Designing a minibinder for a Thermogemmatispora thioredoxin domain

The target is a thioredoxin domain-containing protein from Thermogemmatispora, and the sequence shown may be just one domain of it.

Target sequence: MLYFLAPTCATCAQGSQPLARVIQAARTTGAIALAIDVNSWDRPADLEAFVRAVGQPAASTLRWGIDPSGGIVSAYGIQTLESMVVISASGQVFTVSATPLSPAQLTALLQQASAGASARDAQP

The binder is a helical miniprotein of 66 residues.

Starting binder: SSFLRKMDRAYRLYSGSLKREEGREEFREVYERWRRLLEENGADDPELIEEFKREFYEVWNELARQ

The site consists mostly of target loops, spanning Ala6 to Cys9, Val38 to Trp41, Pro68 to Gly70 and Ile78 to Leu81, along with the helical residues Ala10 and Val73. The binder meets it with its first and third helices. All structures and binding effects here come from evaluating computer models, and none is measured. Each step makes a single replacement in the incumbent, the best design so far, and is compared with it.

Problem: What happens with A10K, in the binder's first helix?

Solution: The replacement is predicted to be severely damaging. The binder's Ala10 rests against the target's Trp41, whereas with lysine the complex cannot be modelled reliably. A long, charged side chain probably has no room beside that ring. Alanine stays.

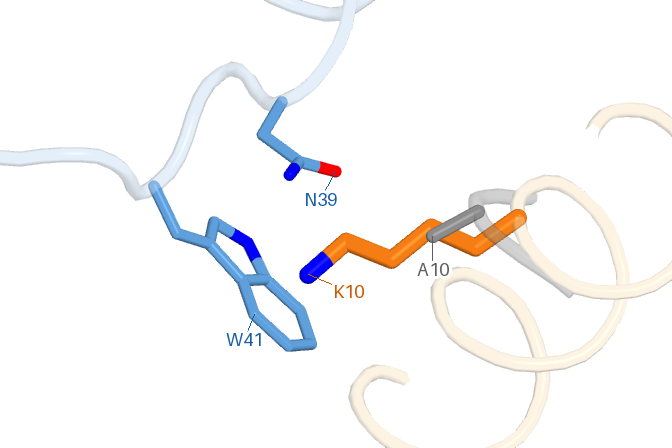
A10K is shown near the target's Asn39 and Trp41, with the old side chain gray, the new one orange and target residues blue. The close-ups each come from a single predicted structure, whose polar contacts are dashed; some don't hold up in repeat predictions, and the text doesn't count them.

Problem: How does the binder fare with N61V, in its third helix?

Solution: Predicted affinity is about the same. Asn61 hydrogen-bonds to the backbone of the target's Thr8, which the nonpolar valine only grazes. That bond seems dispensable, and the incumbent is unchanged.

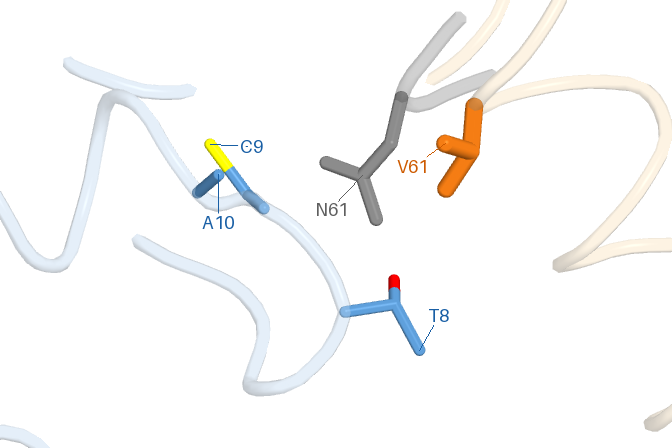
N61V is shown with the target's Thr8, Cys9 and Ala10.

Problem: What follows from S17Y, in the first helix?

Solution: It is predicted to be tolerated, without a gain. Ser17 lies against the target's Leu81 and hydrogen-bonds to its backbone. Tyrosine instead bonds to the target's Thr11 and touches Leu81 and Glu82, while the binder's Leu13 gains a backbone bond to Leu81. The exchange appears even, so serine remains.

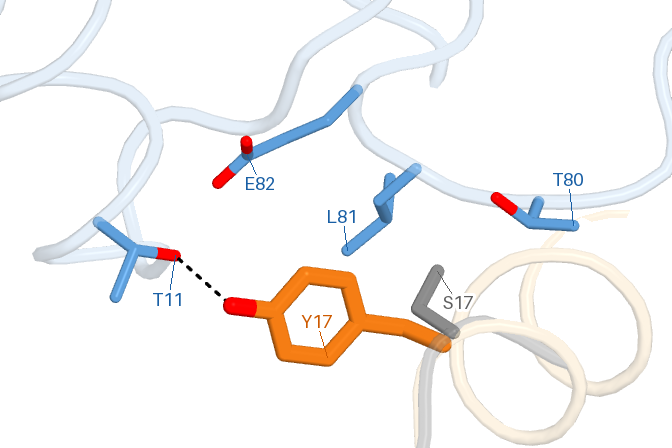
S17Y is shown with the target's Thr11, Thr80, Leu81 and Glu82.

Problem: Does W60H, in the third helix, change the prediction?

Solution: Modelled affinity hardly moves. Trp60 covers the target's Cys9 and Leu81, while the smaller histidine just brushes Leu81. The hydrogen bond to Leu81's backbone also passes from the binder's Ser17 to its Leu13. Tryptophan's full bulk seems unnecessary, but the incumbent stands.

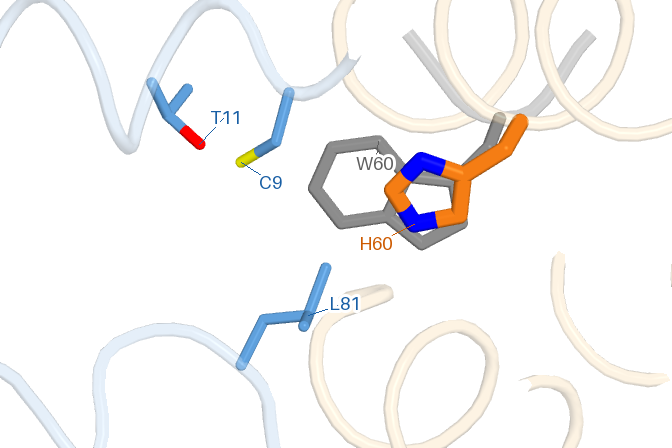
W60H is shown with the target's Cys9, Thr11 and Leu81.

Problem: What does A10N do in the binder's first helix?

Solution: Predicted affinity falls. As with lysine, alanine's fit against the target's Trp41 gives way to an uncertain binding arrangement. Both alternatives are larger and more polar, which suggests that this spot suits a small nonpolar residue. Alanine is kept.

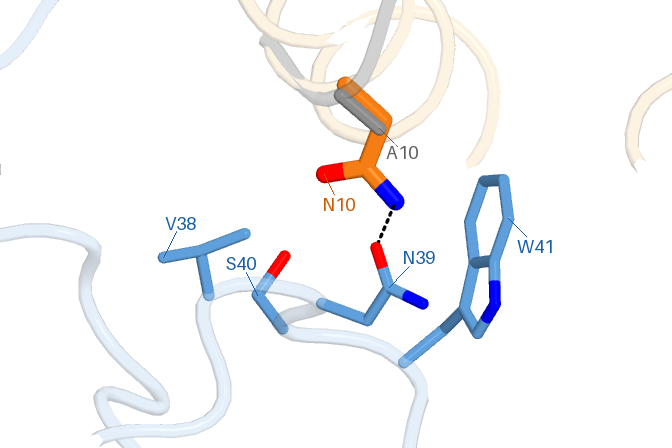
A10N is shown with the target's Val38, Asn39, Ser40 and Trp41.

Problem: What is the effect of Y14H, in the first helix?

Solution: This replacement is predicted to be advantageous. Tyr14 contacts the target's Ala6 and Leu81 and hydrogen-bonds to Asn39. Histidine keeps the Leu81 contact but bonds to Thr8, and the binder's Arg12 gains a bond to the backbone of the target's Ile78. The shorter polar ring may let the helix sit better against these loops. His14 joins the incumbent.

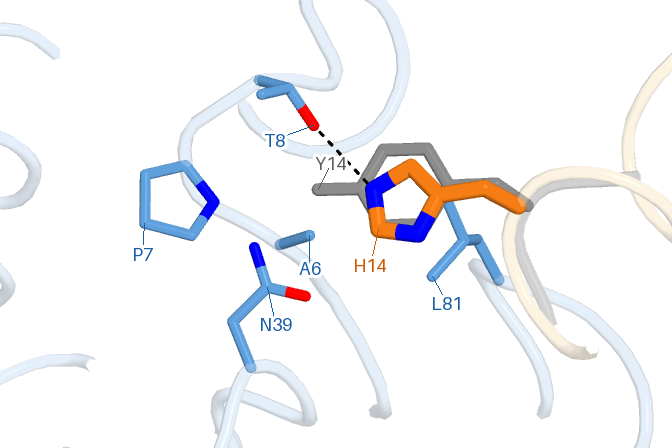
Y14H is shown with the target's Ala6, Pro7, Thr8, Asn39 and Leu81.

Problem: How does K6L, early in the first helix, compare?

Solution: It lowers predicted affinity. Leucine touches the target's Ser40 just as lysine does, but the binder's Arg9 loses its hydrogen bond to Ser40, and its His14 loses the bond to the target's Thr8. A branched, nonpolar side chain may shift the helix at this polar spot. Lys6 stays.

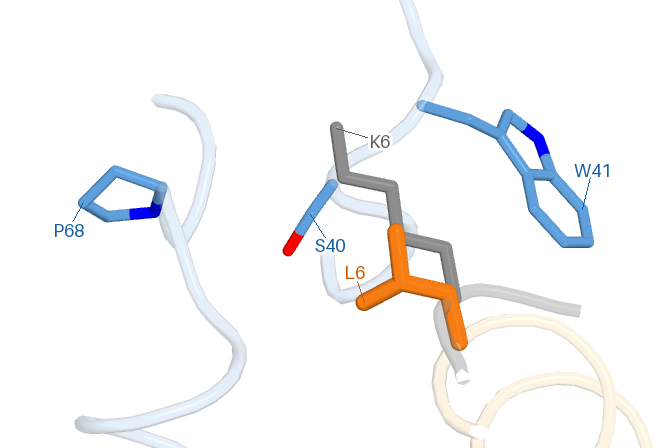
K6L is shown with the target's Ser40, Trp41 and Pro68.

Problem: What comes of F3L, near the binder's amino terminus?

Solution: The change is predicted to be damaging. Phe3 lies against the target's Trp41, which leucine scarcely reaches. The binder's Met7 comes into contact with that ring, but its Arg12 loses the bond to the target's Ile78. Hydrophobic character alone is apparently insufficient, and phenylalanine remains.

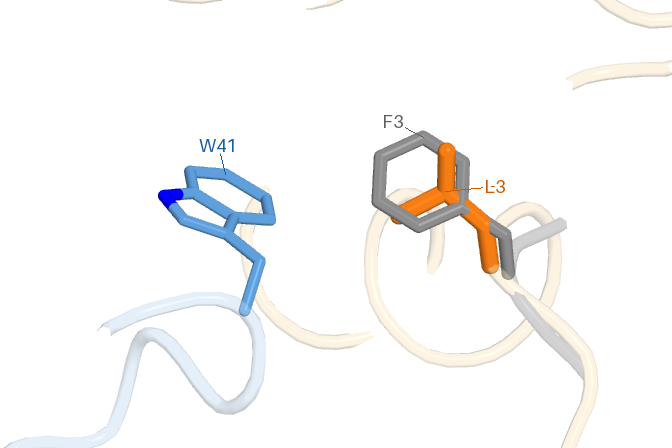
F3L is shown with the target's Trp41.

Problem: And what about F3H at the same position?

Solution: Predicted affinity falls sharply. Unlike phenylalanine, histidine makes no lasting contact with the target. The binder's Met7 again meets the target's Trp41, and the bond from Arg12 to the target's Ile78 again disappears. A smaller, polar ring seems a poor partner for this tryptophan, so Phe3 is retained.

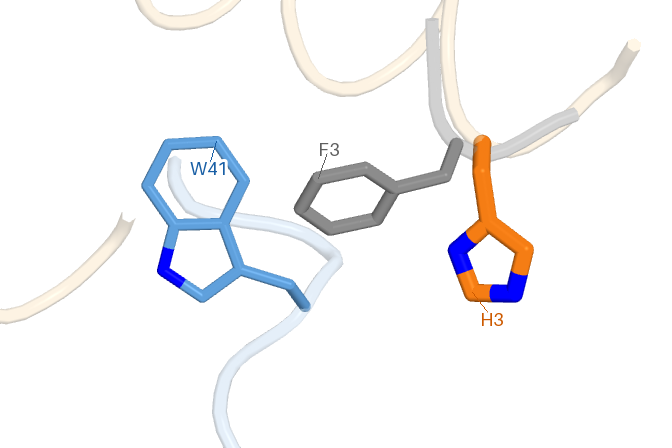
F3H is shown with the target's Trp41.

Problem: How does the design respond to K6R in the first helix?

Solution: The replacement is predicted to be damaging. Arginine preserves the positive charge and the contact with the target's Ser40, yet the binder's His14 loses its bond to the target's Thr8. Leucine costs the same bond, hinting that lysine's slim shape matters for seating the helix. The incumbent keeps lysine.

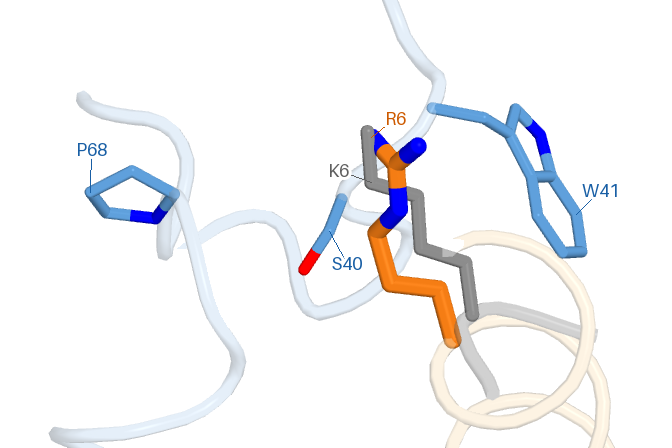
K6R is shown with the target's Ser40, Trp41 and Pro68.

Problem: What does F3A do near the start of the first helix?

Solution: It brings a large drop in predicted affinity. Phenylalanine's contact with the target's Trp41 vanishes, and alanine finds no stable substitute. Together, the variants here suggest a need for a large nonpolar surface, which leucine partly supplies and histidine and alanine do not. Phe3 stays.

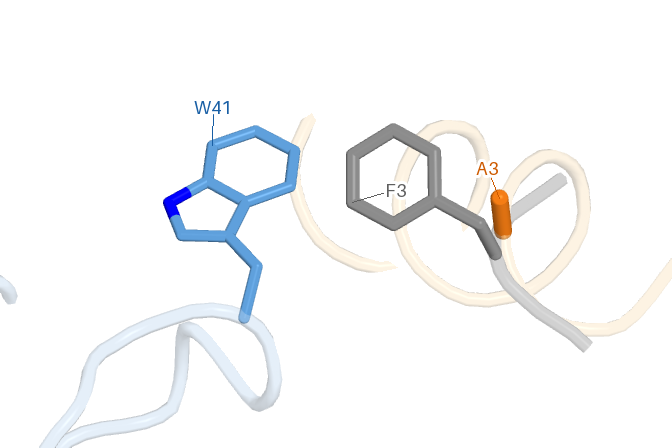
F3A is shown with the target's Trp41.

Problem: Where does N61K, in the third helix, leave the design?

Solution: It is predicted to be tolerated, with little difference. In this incumbent Asn61 only skims the target's Thr8, while lysine settles against it. The binder's Arg9 also reaches the target's Val73, and its Tyr57 bonds to the target's Asp42. Added contacts evidently need not improve the prediction, and asparagine remains.

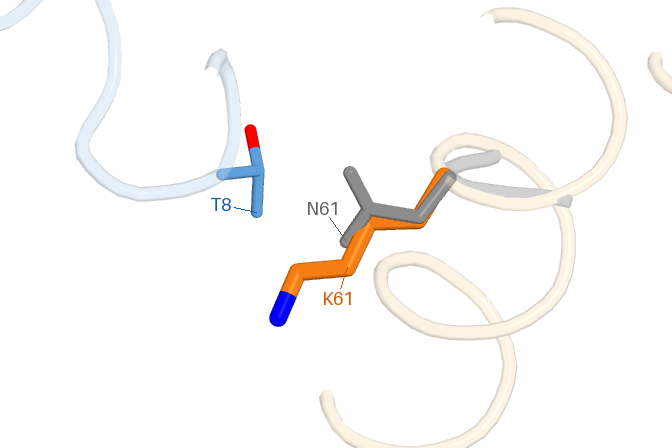
N61K is shown with the target's Thr8.

Problem: What is the result of G16V, in the first helix?

Solution: Predicted affinity falls. Gly16 lightly touches the target's Gln79 and Thr80, and valine presses on Thr80. The binder's Tyr57 and Asn61 gain contacts with the target's Asp42 and Thr8, respectively, but Lys6 leaves the target's Ser40 and His14 loses its bond to Thr8. The added bulk may tilt the binder, and glycine is kept.

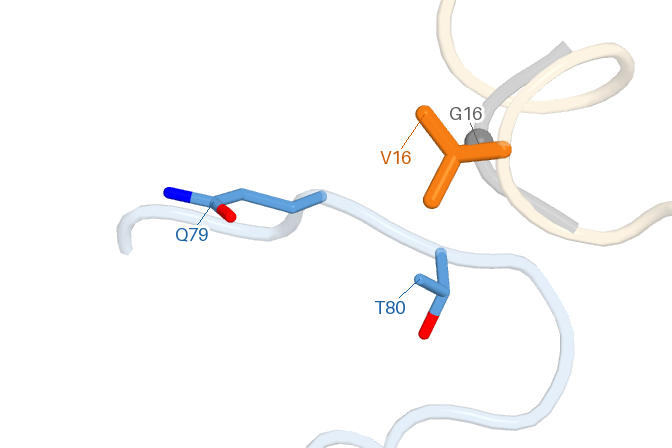
G16V is shown with the target's Gln79 and Thr80.

Problem: How does Y57E, in the third helix, perform?

Solution: Predicted affinity rises. Tyrosine and glutamate both rest on the target's Thr8, so the contacts do not explain the gain. A flexible, charged side chain may simply suit this polar edge better than a bulky ring. Glu57 is carried forward alongside His14.

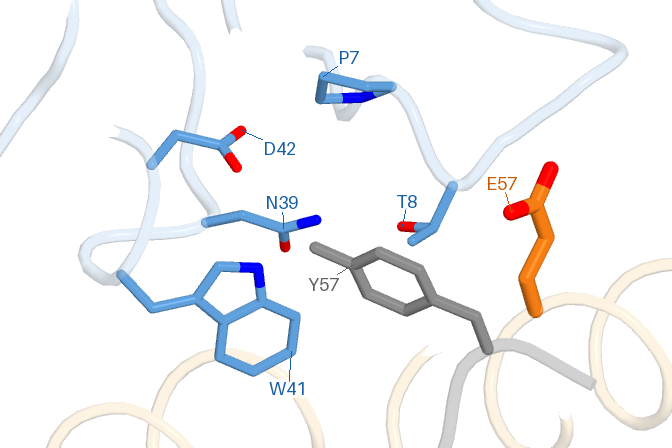
Y57E is shown with the target's Pro7, Thr8, Asn39, Trp41 and Asp42.

Problem: What happens with W60F, in the third helix?

Solution: The replacement is predicted to be advantageous. Phenylalanine keeps tryptophan's contacts with the target's Cys9 and Leu81, and the binder's Asn61 now reaches the target's Ala10. A compact nonpolar ring may allow a closer approach while preserving the packing that histidine largely gives up. Phe60 enters the incumbent.

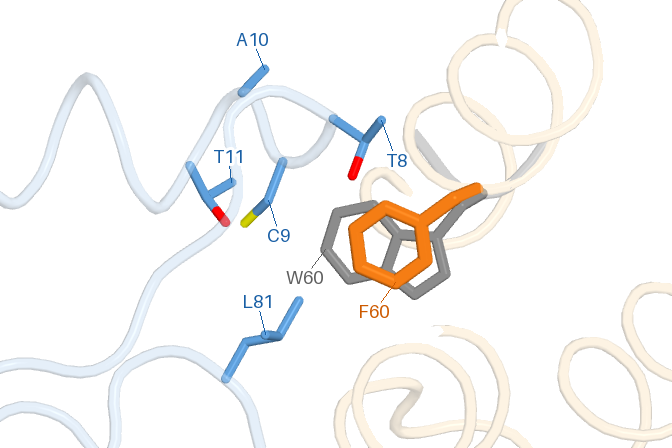
W60F is shown with the target's Thr8, Cys9, Ala10, Thr11 and Leu81.

Problem: With Phe60 in place, what does E57Y do?

Solution: Restoring tyrosine lowers predicted affinity. Either residue touches the target's Thr8, leaving the cause unclear, but glutamate is favored with both tryptophan and phenylalanine at binder position 60. Glu57 stays.

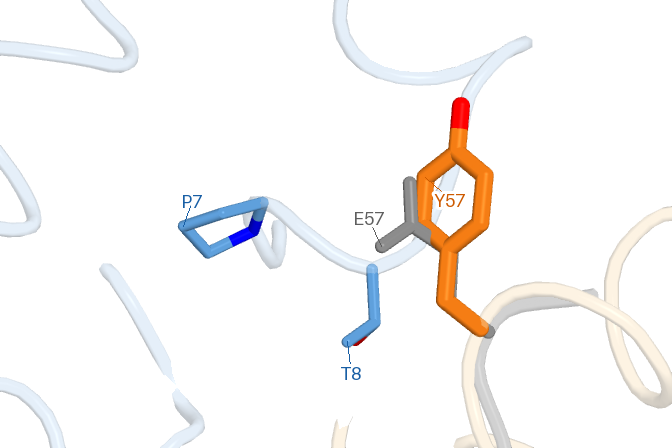
E57Y is shown with the target's Pro7 and Thr8.

The best design overall combines Y14H, Y57E and W60F. It is predicted to bind far better than the starting design, and its interface is modelled with confidence.

Final binder: SSFLRKMDRAYRLHSGSLKREEGREEFREVYERWRRLLEENGADDPELIEEFKREFEEVFNELARQ

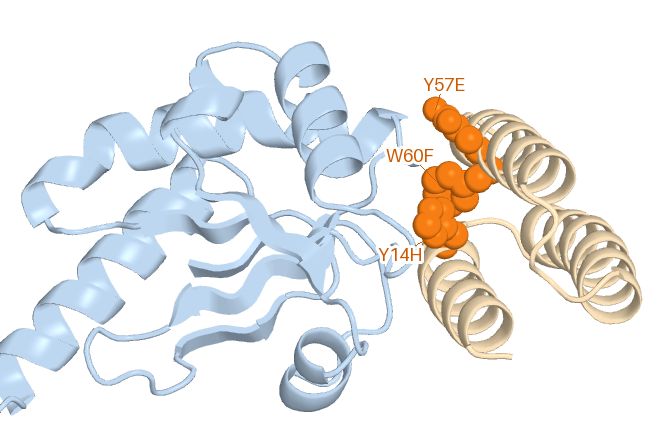
The final complex shows the target in pale blue and the binder in pale orange, with side chains that differ from the start as orange spheres.

The predictions favor a binder that encloses the target's Trp41, here with Phe3, Lys6, Met7, Ala10, Phe52, Lys53 and Phe56. Within that group, position 3 favors a large nonpolar ring, position 10 a small side chain, and position 6 lysine over leucine or arginine. The binder's Leu13 covers the target's Val38, Val73 and Ile78 to Thr80, while Arg9 bonds to the target's Ser40 and Ser69 and Arg12 to its Ile78, though none of these binder positions is varied.

Around the target's Thr8, Cys9 and Leu81, the predictions favor a hydrogen-bonding histidine at binder position 14, glutamate at 57 and a compact nonpolar ring at 60. Positions 17 and 61 appear more permissive. The changes to avoid are smaller or polar residues at binder position 3, larger polar residues at 10, and added bulk such as valine at 16.